Mutating a minibinder against a Clostridium PIN-family protein

The target is a putative toxin component of a Clostridium toxin-antitoxin system, from the PIN family. Its site is mostly helical, spanning residues 36 to 49 and 64 to 85 and mixing hydrophobic with polar side chains.

Target sequence: MRVVIDTCVMIAGTMGQTYEKQILNLVRMNKIEMIYSQDVLTEYLLAPTNFLLKANKNNKLSDRQIKHSAYKLSNSMSFFICNCAKHIVVKADGQYLEDKSDDKLINLAIDGNAKYIVSINCDLFEEVNVKNKNGESIVSISPYQFMRLFK

Starting binder, 90 residues: MKLKELYKEMNREFSKLVDESYRTGDFKGLGRKALDLAKKYLKKNRDIYKYAKFLILLIILFDNENGQEVFEEFEEEIEEYRRRRRRRRR

The two are predicted to dock like this:
Amino acid sequence: MRVVIDTCVMIAGTMGQTYEKQILNLVRMNKIEMIYSQDVLTEYLLAPTNFLLKANKNNKLSDRQIKHSAYKLSNSMSFFICNCAKHIVVKADGQYLEDKSDDKLINLAIDGNAKYIVSINCDLFEEVNVKNKNGESIVSISPYQFMRLFK
Amino acid sequence: MKLKELYKEMNREFSKLVDESYRTGDFKGLGRKALDLAKKYLKKNRDIYKYAKFLILLIILFDNENGQEVFEEFEEEIEEYRRRRRRRRR
């Protein structure tokens, strides 16, 4: 089974959140196959900076300290992706959502033959009725719901 | 010979470069230093390319001055290695 993992799930799982971490462990154990594209990878590696800046709500750390911590989180994610995920060259370029940044996940799922897009905000993909190249409907699913499918 | 151990060594050296830049606030030449470091490890074991690519991309994304140029130079070095390998046929 191939899956696309949303950026928020990647960050949460790398930081040890329960269901997201369990999903990353399924990838490590080869129980599911995670796929990525170059533009999704770029988003994964840039996202920890924004995440940690938002978490610095009392401004206790400088921007430089935040970026340094973000680098370390991005490095951990890159090691996981390099060892455990499969690179897909995506040619699909469809526009499905008002937020074009999320179209890359759908286009990856199409060309990579993913069945699931695992997302904390899976409601955002609810209106998209798209099939992968194997003719399977691509399903958006929360980390909690996804783990209920697997053991 | 052990790719995982070679990666750990390379990652430590990359991390030292990044830590120094954040300690001093000086990011000048970081991408070039990272490229030179990647070339050093490619000479030891070509299969390290996979890991070196991720580390170079990561540094480029965090040092935005000459990132695209450094990445293109890295890809050219890998392609040159591939051409030399194909010509040295046996």
């Amino acid at each position: 089974m191939r899956v696309v993992i949303d950026t928020c799930v990647m960050i949460a799982g790398t930081m040890g959140q329960t269901y997201e971490k369990q999903i990353l462990n399924l990838v490590r154990m080869n129980k599911i196959e995670m796929i990525y594209s170059q533009d999704v990878l770029t988003e994964y590696l840039l996202a920890p900076t924004n995440f940690l800046l938002k978490a610095n709500k009392n401004n206790k750390l400088s921007d430089r300290q935040i970026k340094h911590s973000a680098y370390k989180l991005s490095n951990s994610m890159s090691f996981f992706i390099c060892n455990c995920a499969k690179h897909i060259v995506v040619k699909a370029d469809g526009q499905y959502l008002e937020d074009k940044s999320d179209d890359k996940l759908i286009n990856l799922a199409i060309d990579g033959n993913a069945k699931y897009i695992v997302s904390i905000n899976c409601d955002l993909f609810e209106e998209v009725n798209v099939k992968n190249k194997n003719g399977e409907s691509i399903v958006s699913i929360s980390p909690y719901q996804f783990m209920r499918l697997f053991k | 010979m052990k790719l995982k151990e070679l990666y750990k060594e390379m990652n430590r050296e990359f991390s030292k470069l990044v830590d120094e830049s954040y300690r001093t606030g000086d990011f000048k030449g970081l991408g070039r230093k990272a490229l030179d470091l990647a070339k050093k490890y490619l000479k030891k074991n070509r299969d390290i390319y996979k890991y070196a690519k991720f580390l170079i991309l990561l540094i480029i994304l965090f040092d935005n001055e000459n990132g695209q140029e450094v990445f293109e130079e890295f890809e050219e070095e890998i392609e040159e290695y591939r051409r030399r390998r194909r010509r040295r046929r046996r």

The binder faces the site with helices 1 and 3. Every structure here, and every gain, loss or tie, is a computed estimate and not a measurement. Each trial mutates the incumbent, the best design so far.

Trial 1 is K4Q/V18W, both in helix 1. Binder Lys4 grazes target Asn83, and Val18 rests against target Tyr71. The variant's predicted affinity decreases. Gln4 stays peripheral and Trp18 adds contact with target Lys67, but binder Asp19 loses its hydrogen bond to target His68 and binder Tyr22 leaves Lys67. The bulky indole may be displacing its neighbours.

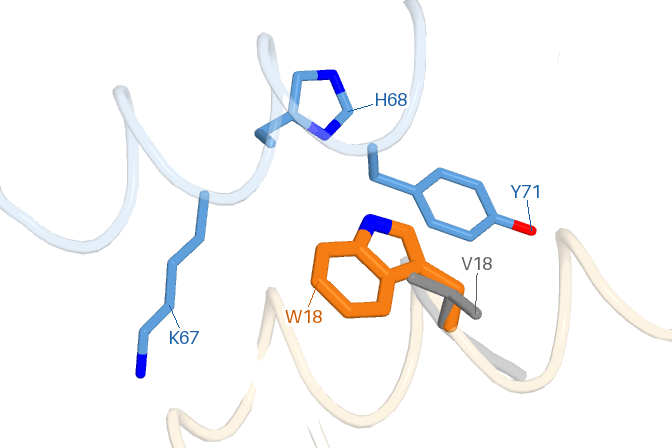
V18W beside target Lys67, His68 and Tyr71, with the old side chain gray, the new one orange and target residues blue. Here and below, any dashes link polar atoms that lie close in one sampled model; only those that persist from model to model count as bonds in the text.

Trial 2 is Y22L/L58M. Binder Tyr22, in helix 1, lies against target Arg64, Lys67 and His68, and Leu58, in helix 3, against target Tyr71, Ser74 and Asn75. Computationally, this binder compares very unfavorably with the incumbent. No reliable complex emerges, so the loss could come from removing the ring, substituting a more flexible chain for leucine, or both.

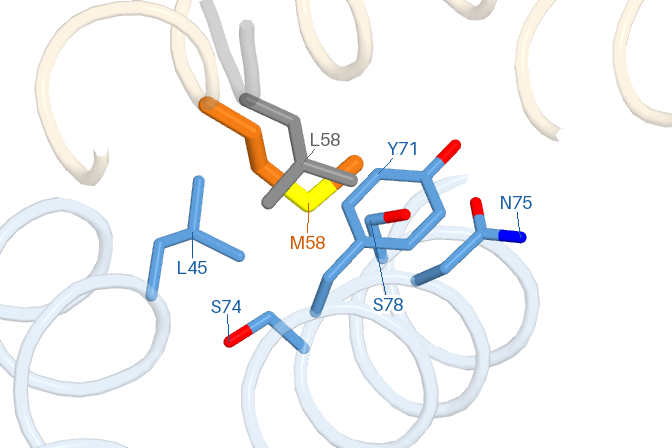
L58M with target Leu45, Tyr71, Ser74, Asn75 and Ser78.

Trial 3, Y22R/L58F, replaces the same two binder residues. For this variant, predicted affinity falls sharply, and the binding mode is again uncertain. Arginine would put positive charge beside target Arg64 and Lys67, and phenylalanine may be too large for position 58.

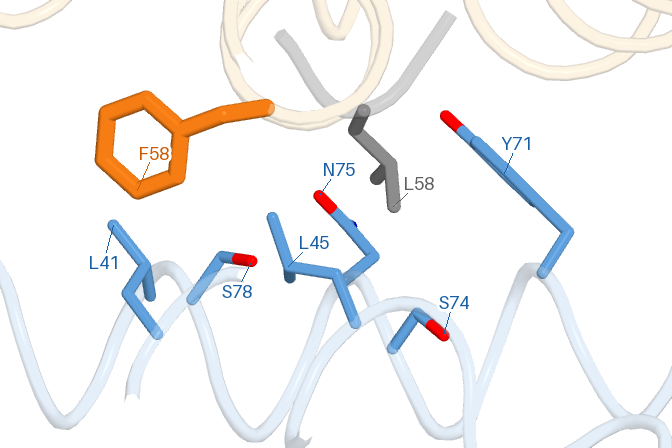
L58F with target Leu41, Leu45, Tyr71, Ser74, Asn75 and Ser78.

Trial 4 is K50M/F62Y, in helix 3. Binder Lys50 hydrogen-bonds to the backbone of target Cys82, while Phe62 nestles among target Lys67, Ala70, Tyr71 and Ser74. In silico, the pair should lower affinity. Tyr62 forms hydrogen bonds to target Thr49, Ser74 and the Leu45 backbone, but Met50 makes no lasting contact, and binder Tyr51 loses its bond to target Asn83. The polar losses around Cys82 may outweigh the gains.

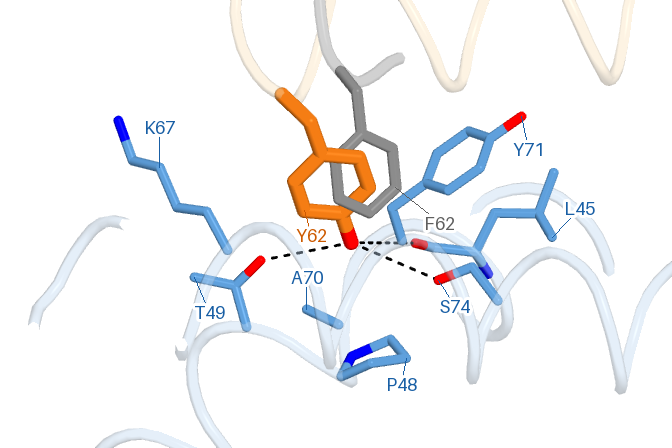
F62Y with target Leu45, Thr49, Lys67, Ala70, Tyr71 and Ser74.

Trial 5 is F54M. Binder Phe54, in helix 3, contacts target Tyr36, Leu41, Ser78, Ile81 and Cys82. The binder with F54M is a stronger predicted hit and becomes the incumbent. Met54 keeps Leu41, Ser78 and Cys82, and binder Lys8 now reaches target Phe79. Although methionine touches less of the target, its flexible hydrophobic chain may let the helices seat better.

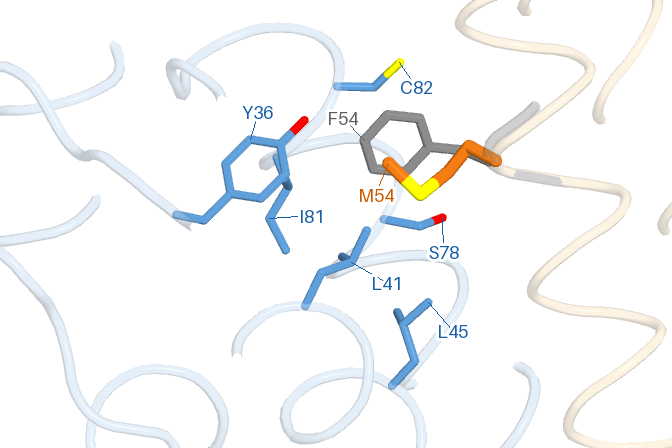
F54M with target Tyr36, Leu41, Ser78, Ile81 and Cys82.

Trial 6 is G25A/L61F. Binder Gly25, in a loop, brushes target Arg64, and Leu61, in helix 3, meets target Leu45 and Leu46. Modelled binding of this mutant is greatly diminished, with no dependable placement on the target. Alanine may strain the loop, or the ring may disrupt the leucine packing.

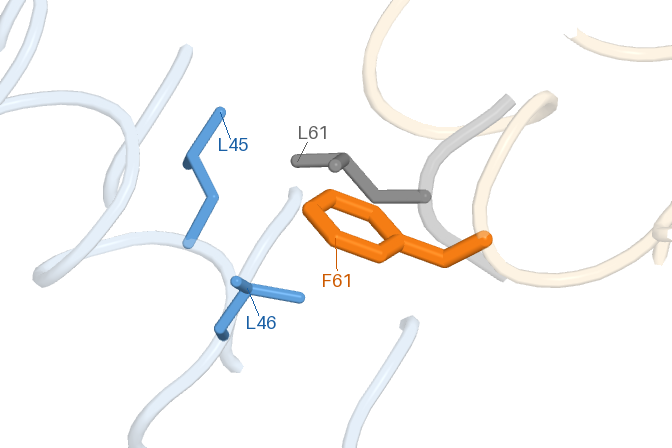
L61F near target Leu45 and Leu46, with the variant superimposed on the earlier design's pose.

Trial 7 is F62Y alone, changing the binder ring that touches target Lys67, Ala70, Tyr71 and Ser74. Predicted affinity is maintained, and the incumbent stays. Tyr62 keeps those contacts and hydrogen-bonds to Ser74 and the backbones of target Leu45 and Ala70, while binder Lys8 leaves target Phe79. The new bonds may only repay the cost of taking a hydroxyl out of water. This tie makes K50M the likelier liability in trial 4.

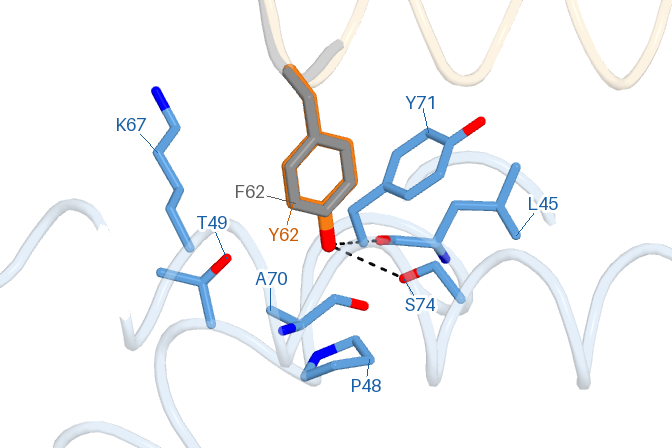
F62Y with target Leu45, Pro48, Thr49, Lys67, Ala70, Tyr71 and Ser74.

Trial 8, F62W, replaces the same binder phenylalanine. Computationally, this variant binds far less favorably than the incumbent and cannot be placed with confidence. The space beside target Ala70 and Ser74 apparently accepts a six-membered ring but not the larger indole.

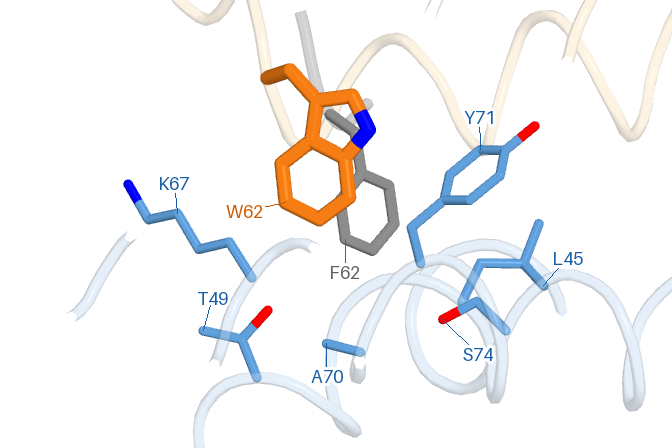
F62W with target Leu45, Thr49, Lys67, Ala70, Tyr71 and Ser74.

Trial 9 is Y22W/L55S. Binder Tyr22 covers target Arg64, Lys67 and His68, and Leu55, in helix 3, only skims target Asn75. For this variant, predicted affinity falls steeply, and its orientation is unresolved. Tryptophan may fit poorly, or serine may weaken the binder's own helical packing.

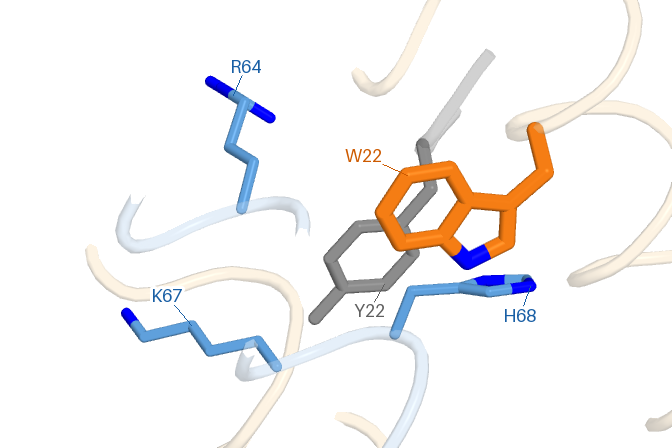
Y22W with target Arg64, Lys67 and His68.

Trial 10 is Y7Q/R90Q. Binder Tyr7, in helix 1, leans on target Phe79, while the terminal Arg90 has no persistent target contact. In silico, the pair should raise affinity, and both mutations are carried forward. Gln7 hydrogen-bonds to target Asn83, and binder Tyr51 gives up its own bond there to lie against Phe79. This exchange of partners plausibly explains the gain, though Gln90, still off the interface, could help through charge.

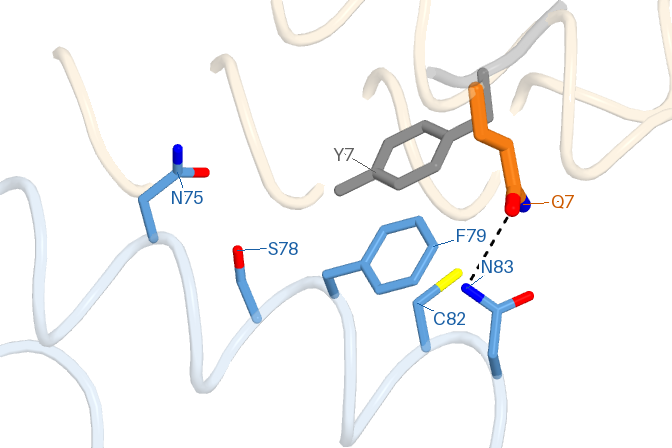
Y7Q with target Asn75, Ser78, Phe79, Cys82 and Asn83.

Trial 11 is V18Y/L55F. Binder Val18 touches target Tyr71, and Leu55 lightly contacts target Asn75 and Ser78. This binder is a much weaker predicted hit, with no well-defined complex. Either new ring could crowd the interface, which at position 18 would agree with trial 1.

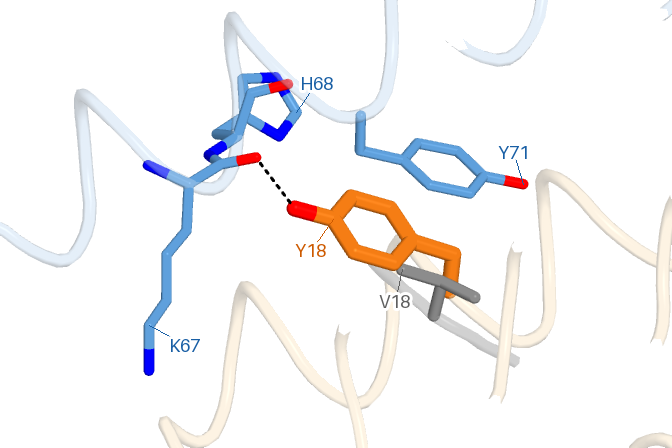
V18Y with target Lys67, His68 and Tyr71.

Trial 12 is K4Y/L61F. Binder Lys4 now lies against target Asn83, and Leu61 against target Leu45 and Leu46. The mutant's computed binding is strongly diminished. Tyr4 adds target Phe79 and Phe61 retains both leucines, but binder Lys50 loses its bond to the target Cys82 backbone. The contacts hardly explain so large a drop. L61F is suspect, having also appeared in trial 6, but neither trial isolates it.

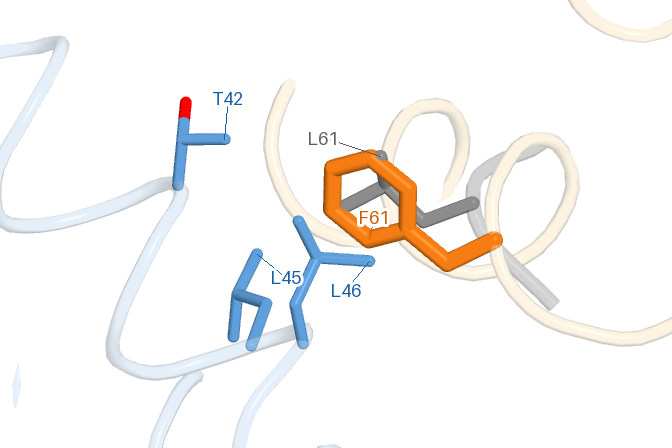
L61F with target Thr42, Leu45 and Leu46.

Trial 13 is Q7Y/V18I. Binder Gln7 hydrogen-bonds to target Asn83, and Val18 meets target Tyr71. The variant's predicted affinity decreases greatly. The restored Tyr7 trades the Asn83 bond for target Phe79, which binder Lys8 no longer touches, while Ile18 stays on Tyr71. The result fits a preference for glutamine at 7, though extra bulk at 18 may contribute.

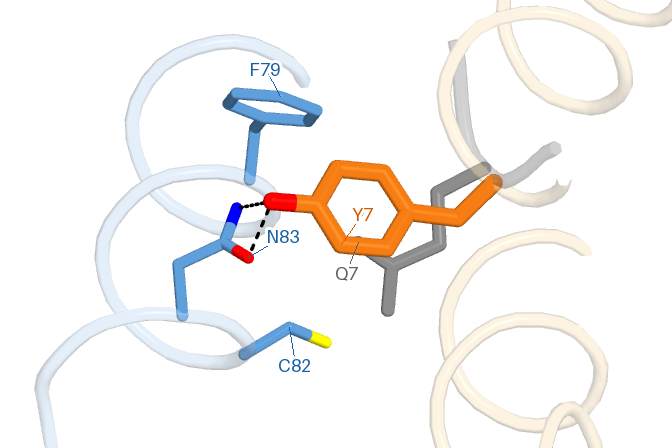
Q7Y with target Phe79, Cys82 and Asn83.

Trial 14 is Y51K/F62P, in helix 3. Binder Tyr51 contacts target Phe79 and Cys82, and Phe62 now contacts target Ala70, Tyr71 and Ser74. Computationally, this binder compares very poorly with the incumbent. Lys51 keeps the same neighbours, but Pro62 merely brushes target Leu46, and binder Gln7 loses its bond to target Asn83. Proline probably vacates the ring's space and may distort the helix.

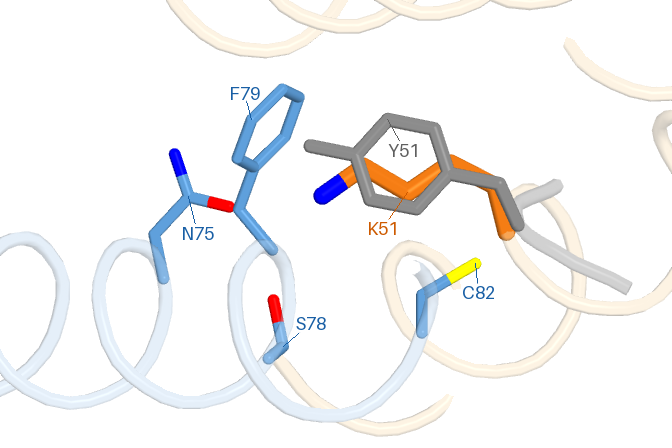
Y51K with target Asn75, Ser78, Phe79 and Cys82.

Trial 15 is Y22F. Binder Tyr22 lies along target Arg64, Lys67 and His68, with a backbone hydrogen bond to Arg64. For this variant, predicted affinity stays level, and the incumbent remains. Phe22 preserves all these interactions, suggesting that the hydroxyl is dispensable.

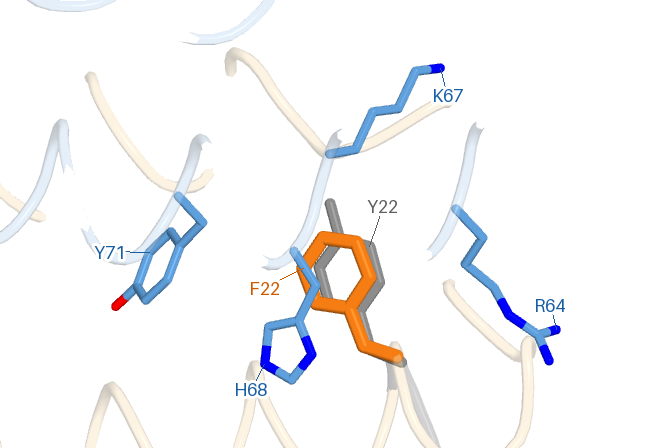
Y22F with target Arg64, Lys67, His68 and Tyr71.

Trial 16 is V18T/I59A. Binder Val18 sits against target Tyr71, which Ile59, in helix 3, just reaches. In silico, the pair should lower affinity substantially, and no trustworthy arrangement is found. Both mutations remove hydrophobic surface near Tyr71, which may loosen the interface or the binder's fold.

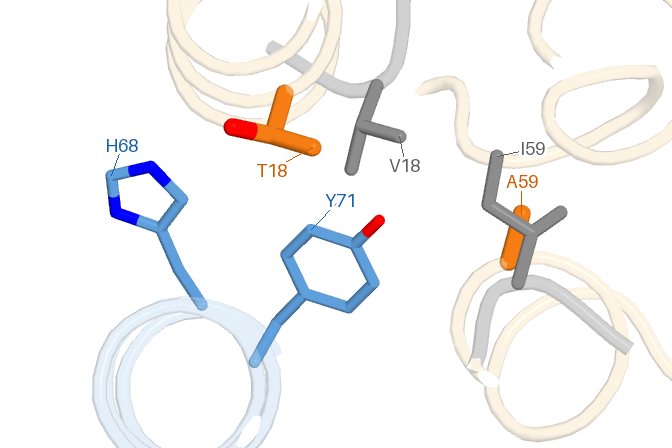
V18T/I59A with target His68 and Tyr71.

Trial 17 is F62Y/E65M. Binder Phe62 touches target Ala70, Tyr71 and Ser74, while Glu65, in a loop, has no stable target contact. This binder is a stronger predicted hit and becomes the incumbent. Tyr62 hydrogen-bonds to target Thr49, Ser74 and the Leu45 and Ala70 backbones, and adds a backbone bond to target Lys67. Met65 stays off the interface. Since F62Y alone tied on an earlier incumbent, the gain may depend on E65M or on the intervening Y7Q/R90Q.

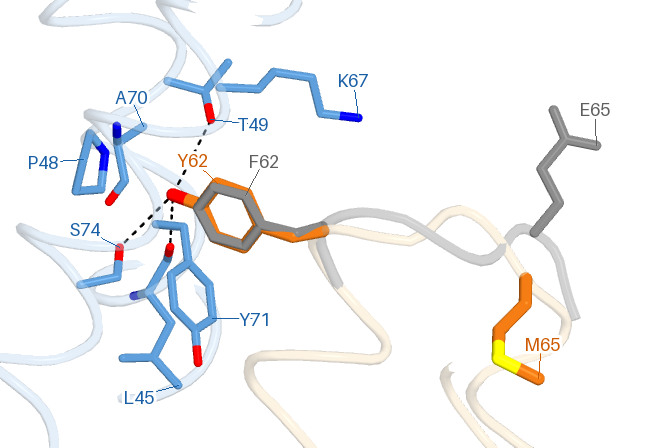
F62Y/E65M with target Leu45, Thr49, Lys67, Ala70, Tyr71 and Ser74.

Trial 18 is Y22F/L58I. Binder Tyr22 rests on target Arg64, Lys67 and His68, and Leu58 on target Tyr71, Ser74 and Asn75. The mutant's modelled binding is diminished. Phe22 keeps its contacts, while Ile58 exchanges Asn75 for target Leu45. The bonds from binder Lys50 and Tyr62 to the target Cys82 and Leu45 backbones disappear. With Y22F neutral earlier, the likelier cause is isoleucine's branching near the backbone, which may shift helix 3.

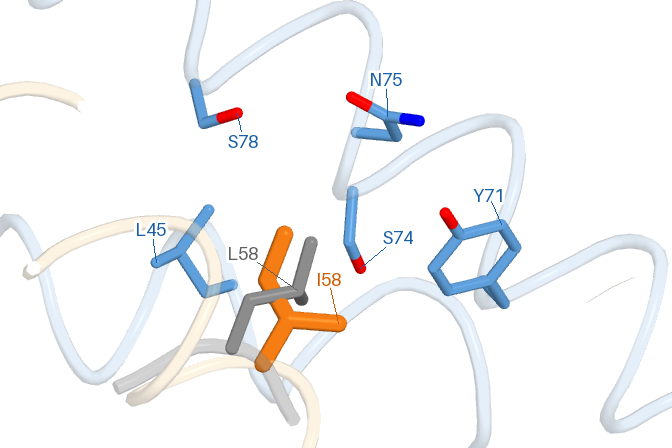
L58I with target Leu45, Tyr71, Ser74, Asn75 and Ser78.

The best design overall is that of trial 17, carrying Y7Q/F54M/F62Y/E65M/R90Q. It is predicted to bind far better than the start, with a confidently modelled interface.

Final binder: MKLKELQKEMNREFSKLVDESYRTGDFKGLGRKALDLAKKYLKKNRDIYKYAKMLILLIILYDNMNGQEVFEEFEEEIEEYRRRRRRRRQ

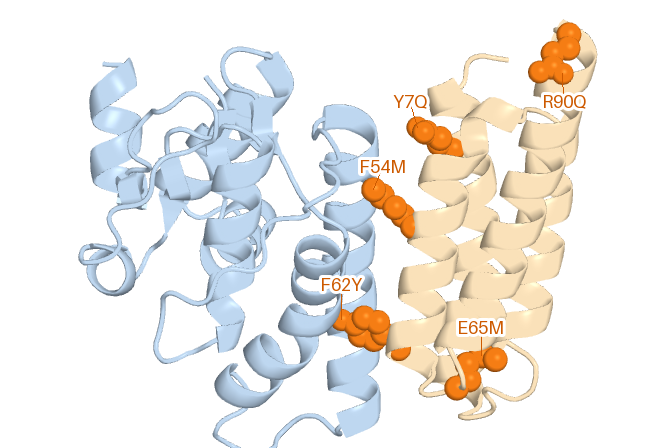
The final complex, with the target pale blue, the binder pale orange and side chains that differ from the start as orange spheres.

Against this target, the predictions favor a well-fitted hydrophobic face on binder helix 3. That means methionine at 54 against target Ser78 and Cys82, and leucines at 57, 58 and 61 against target Leu41, Leu45, Leu46 and Tyr71. Position 62 needs a six-membered aromatic ring, with tyrosine able to bond to target Thr49, Ser74 and nearby backbone. On helix 1, they favor valine at 18 against target Tyr71 and tyrosine or phenylalanine at 22 along target Arg64, Lys67 and His68.

Polar contacts complete the modelled interface: binder Gln7 to target Asn83, Asn11 to Asn75, Asp19 to His68, and Lys50 to the Cys82 backbone, with binder Tyr51 against target Phe79. The clearest thing to avoid is tryptophan at 62. On evidence from paired mutations, the predictions also disfavor proline at 62, aromatic rings at 18 or 61, non-aromatic residues at 22, and replacing Lys50 or Leu58.